Designing an antibody Fv against an ArsR family regulator

The target is an ArsR family transcriptional regulator from the Terrabacteria group: MSSPAPFNEELWFAIAEPSRRKIIEVLLLKGEATASRLADDVPFSRQAVSKHIAVLKRAGLVKERKTGKEVRFRLSPEGLSVAAQELSRAAMLWDERLQKIKHIAETLPQEE

The starting antibody has two chains, VH and VL: VH: EVQLVESGGGLVKPGGSLKLSCTASGFTFSKYKMSWVRQTPEKRLEWVAFIVNDGSAKYYPDTVKGRFTISRDNAENTLYLQMSSLKSEDTAIYYCARIKDSAIDYWGLGTTLTVSS VL: DIQMTQSPSSLSASLGGRVTITCKASQDVDDSLAWYQHKPGKGPRLLIHYADKLQPGIPSRFSGSGSGRDYSFSISNLEPEDVATYYCLQIFEFQSFGAGTKLELK

The site centres on the target loop from Val42 to Ser45 and the helices around it. Antibody residues are marked VH or VL, and numbering is sequential along each chain. All complexes here are computer models, and the outcomes are predictions drawn from them, not measurements.

Problem: What do VL S32N and VL F94Y together do to the starting design?

Solution: Predicted binding is improved, and both changes are kept. VL Tyr94, like the phenylalanine, lies against target Pro43 and Phe44 and shares a backbone hydrogen bond with Pro43. VL Asn32 stays at the fringe, while VL Asp30 gains packing against target Gln47. Neither change can be credited alone.

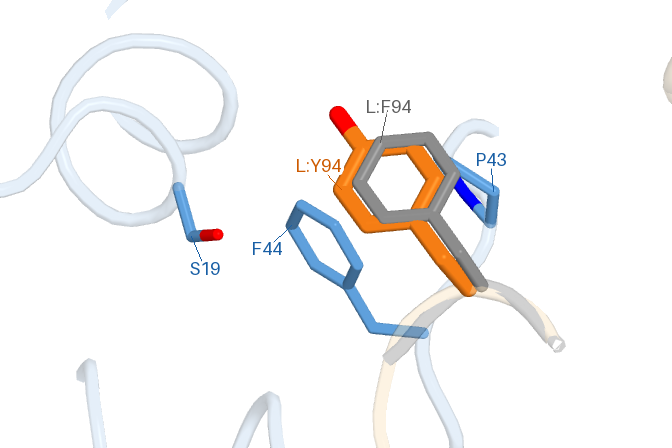
VL F94Y, with the old side chain gray, the new one orange, and target Ser19, Pro43 and Phe44 blue. Dashes in these pictures mark polar contacts in a single prediction; a bond that most other predictions lack is treated as absent in the text.

Problem: How does the best design so far respond to VH K33M with VL E93D?

Solution: The predicted loss is large, and the mutant is dropped. VH Lys33 hydrogen-bonds to the target backbone at Ala39 and Val42, and VL Glu93 to target Ser19 and His52. Methionine lacks the amino group and aspartate has less reach, but the mutant cannot be placed reliably on the target, so the cause is uncertain.

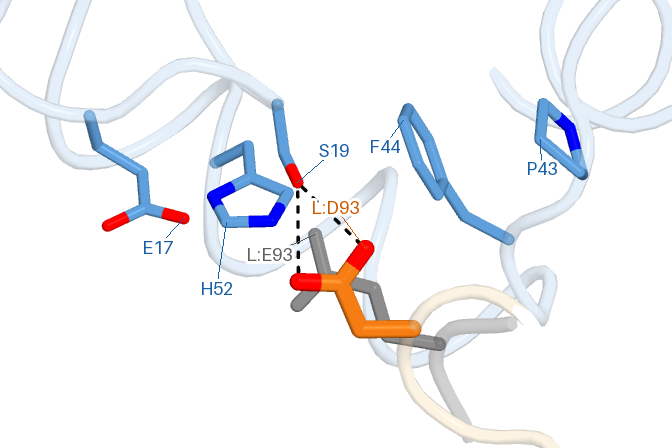
VL E93D beside target Glu17, Ser19 and His52.

Problem: What happens with VH V52D?

Solution: Predicted binding is reduced, so valine stays. VH Val52 rests against target Asp41, and aspartate puts a second negative charge there, probably causing repulsion. VH Lys33 also loses its hydrogen bond to target Val42.

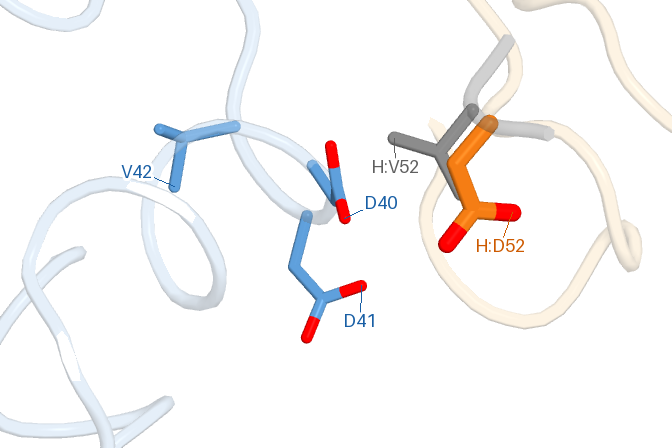
VH V52D near target Asp40, Asp41 and Val42.

Problem: How does VL F92M fare?

Solution: The modelled interface deteriorates, and phenylalanine is retained. Methionine still touches target Ala48 and Lys51 and pairs with the Ser45 backbone, but gives up another hydrogen bond to Ser45 and the packing against Gln47. A broad ring seems to cover this helix surface better than a flexible chain.

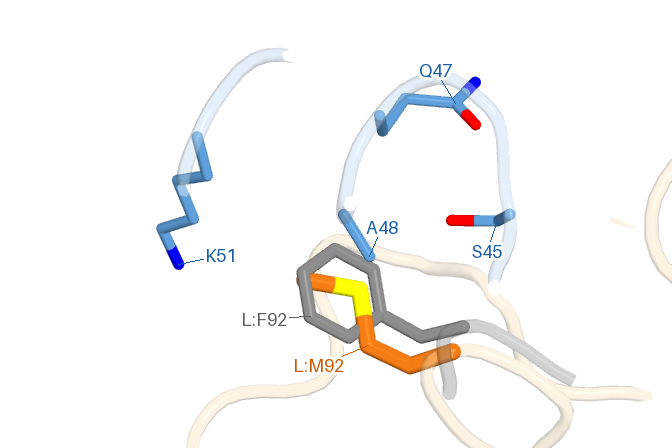
VL F92M with target Ser45, Gln47, Ala48 and Lys51.

Problem: What follows from combining VL D28L and VL Y94N?

Solution: Predicted binding is greatly reduced, and neither is kept. VL Asn94 holds the backbone bond to target Pro43 but loses the ring's packing against Pro43 and Phe44, and VL Asp30 no longer packs against target Gln47. VL residue 28 only grazes target Lys51 in either form, so the missing ring is the likelier cause, though it is not tested alone.

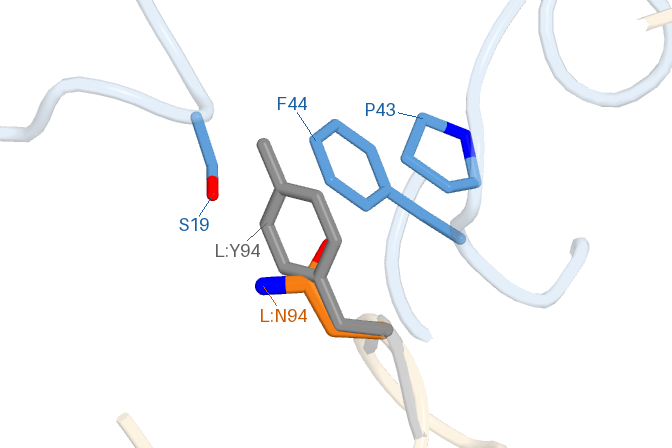
VL Y94N beside target Ser19, Pro43 and Phe44.

Problem: What is the effect of VL E93Y?

Solution: It brings a large predicted loss and is discarded. VL Glu93 lies against target Phe44 while bonding to Ser19 and His52. A bulky ring may not fit this polar spot, although the model offers no dependable arrangement to inspect.

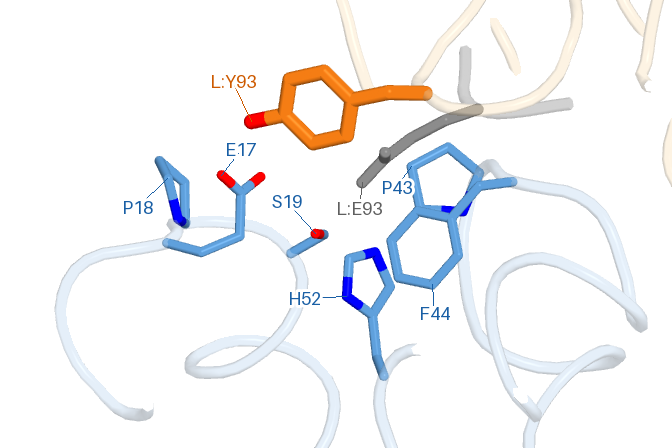
VL E93Y among target Glu17, Ser19, Phe44 and His52.

Problem: How does VH Y59M compare with the best design so far?

Solution: The modelled interface deteriorates sharply, so tyrosine remains. VH Tyr59 contacts target Lys22, Val42 and Pro43 and hydrogen-bonds to the Asp41 backbone. Methionine keeps only the Pro43 contact, suggesting that the ring and its hydroxyl are hard to replace.

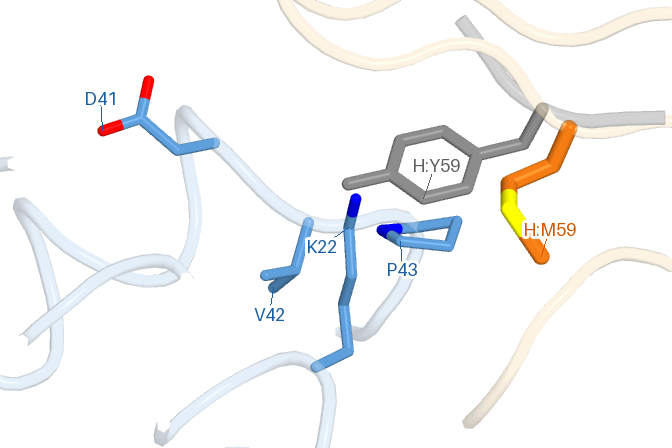
VH Y59M with target Lys22, Asp41, Val42 and Pro43.

Problem: What does VL I91V do?

Solution: It gives a predicted gain and is carried forward. Isoleucine and the smaller valine both merely brush target Ser45, so the contacts do not explain the result.

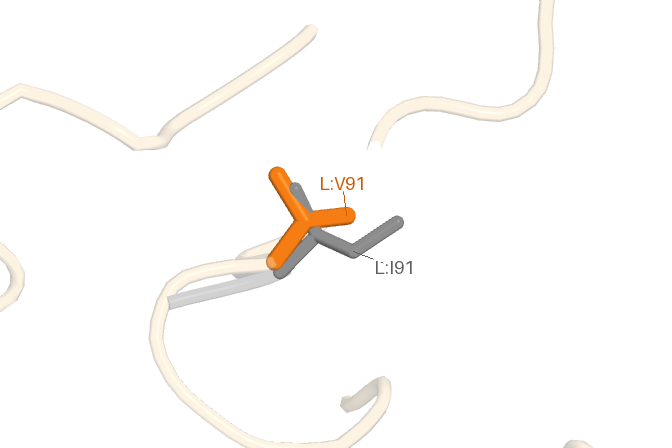
VL I91V, with no target residue close enough to draw.

Problem: What happens when VL F92D accompanies VL E93G?

Solution: Predicted binding is strongly reduced, and both are dropped. VL Asp92 forms a salt bridge with target Lys51 and a backbone hydrogen bond to His52, but loses the bonds to Ser45 and the Gln47 packing. VL Gly93 has no side chain to bond with target Ser19 and His52, and VL Tyr94 loses its backbone bond to target Pro43. New contacts from VL Asp30 and VL Asn32 apparently cannot compensate.

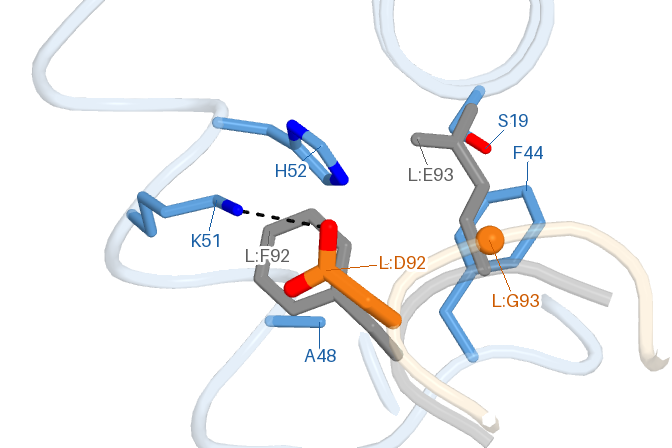
VL F92D and VL E93G, with the old binder laid onto the new pose, near target Ser19, Lys51 and His52.

Problem: How does VH K33W fare?

Solution: A large predicted loss leaves lysine in place. Tryptophan lies along target Asp40 to Pro43 and bonds to the Asp40 backbone, but lysine's bonds to Ala39 and Val42 vanish, as does the packing of VH Val52 against target Asp41. An amino group probably suits the backbone carbonyls at this helix end better.

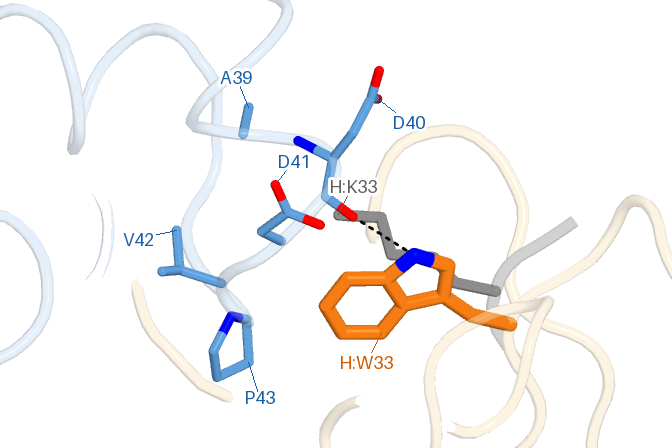
VH K33W alongside target Ala39 through Pro43.

Problem: What comes of VH A57F?

Solution: The modelled interface improves, making this mutant the best design so far. Alanine scarcely reaches target Asp41, whereas phenylalanine settles against Val26, Leu29, Lys30 and Asp41, plausibly burying a largely nonpolar patch. VH Tyr59 also gains packing against target Asp41.

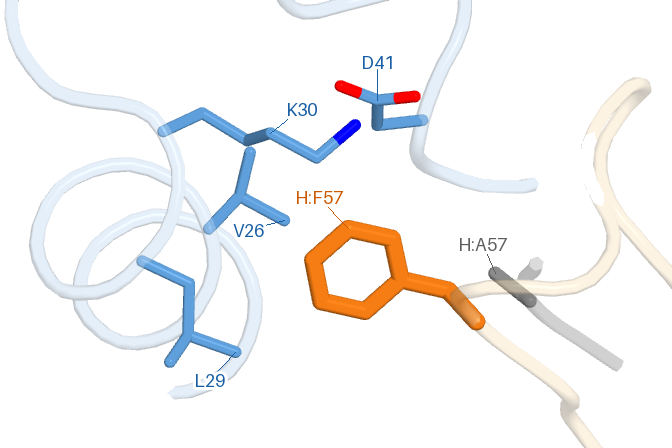
VH A57F with target Val26, Leu29, Lys30 and Asp41.

Problem: What does VL E93N do?

Solution: Predicted binding is reduced, and glutamate stays. Asparagine keeps the bonds to target Ser19 and His52 and the Phe44 contact, and even removes a negative charge near target Glu17. These contacts leave the result unexplained, though glutamate's length or charge may matter.

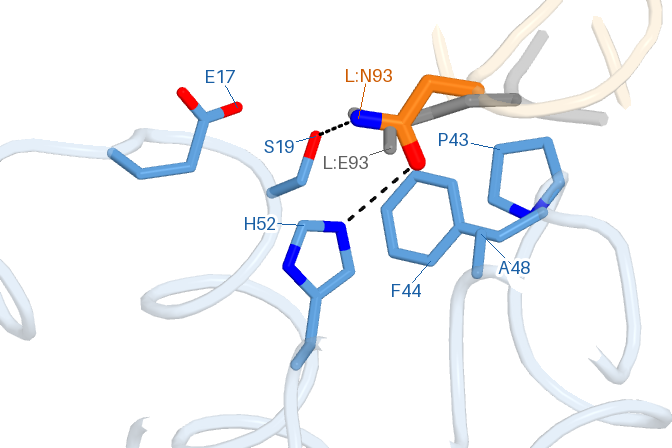
VL E93N near target Glu17, Ser19, Phe44 and His52.

Problem: What is the effect of VH S56Q?

Solution: Predicted binding is essentially unchanged, so serine is retained. The longer glutamine hydrogen-bonds to target Lys30, which serine hardly reaches. Such a bond may offer little over bonding with water.

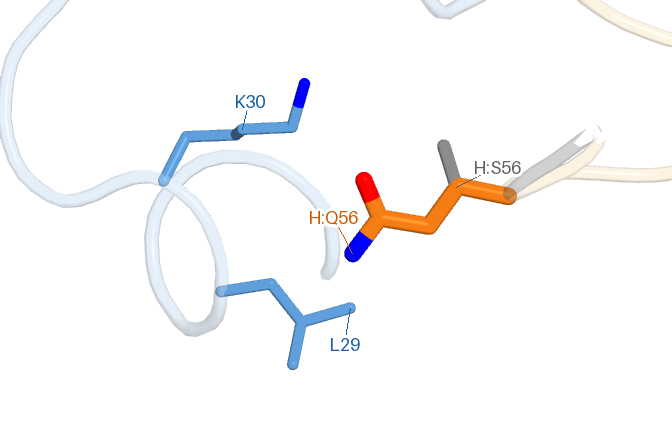
VH S56Q beside target Leu29 and Lys30.

Problem: How does the design respond to VL D30G?

Solution: The modelled interface holds about level, and the change is not adopted. Aspartate's packing against target Gln47 gives way to a hydrogen bond from the glycine backbone, seemingly an even trade.

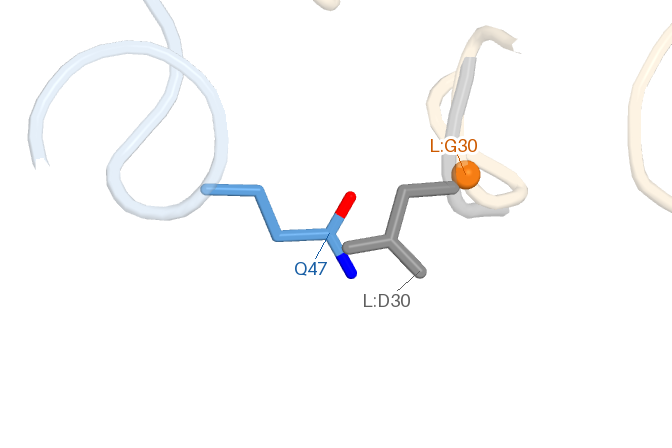
VL D30G next to target Gln47.

Problem: What happens with VL V91T?

Solution: There is no clear predicted gain or loss, and valine stays. Threonine is similar in shape though more polar, and it too only skims target Ser45.

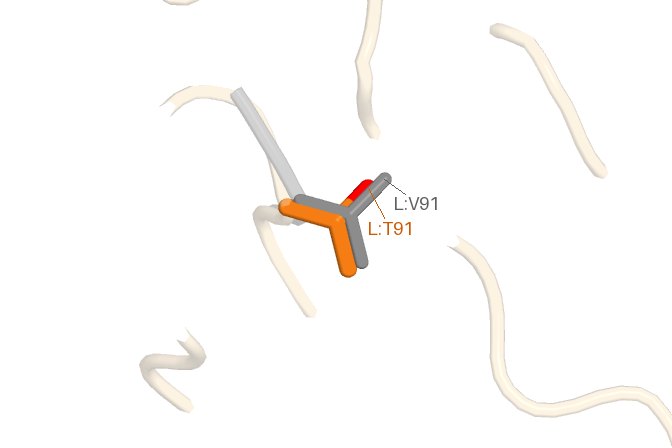
VL V91T, with no target residue near enough to show.

The best design overall carries VH A57F with VL S32N, I91V and F94Y. Its predicted binding is greatly improved over the start, and its interface is modelled with confidence: VH: EVQLVESGGGLVKPGGSLKLSCTASGFTFSKYKMSWVRQTPEKRLEWVAFIVNDGSFKYYPDTVKGRFTISRDNAENTLYLQMSSLKSEDTAIYYCARIKDSAIDYWGLGTTLTVSS VL: DIQMTQSPSSLSASLGGRVTITCKASQDVDDNLAWYQHKPGKGPRLLIHYADKLQPGIPSRFSGSGSGRDYSFSISNLEPEDVATYYCLQVFEYQSFGAGTKLELK

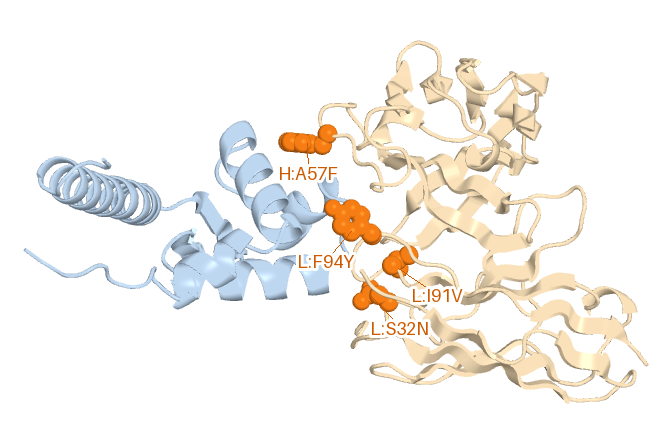
The final complex, target pale blue and binder pale orange, with side chains that differ from the start as orange spheres.

The predictions favor a binder that grips the target's Val42 to Ser45 loop with backbone hydrogen bonds and aromatic rings. VL Phe92 and VL Tyr94 supply both, while VH Phe50 and VH Tyr59 add further rings. The models also prefer lysine at VH 33 for the target backbone, glutamate at VL 93 for target Ser19 and His52, and phenylalanine at VH 57 for the patch around target Val26 and Leu29. At VL 91, valine or threonine is favored over isoleucine, for reasons the contacts do not reveal.

The predictions argue against an acid at VH 52 facing target Asp41, bulky rings at VH 33 or VL 93, and removing the rings at VH 59, VL 92 and probably VL 94. A new hydrogen bond at VH 56 or VL 30 makes little predicted difference.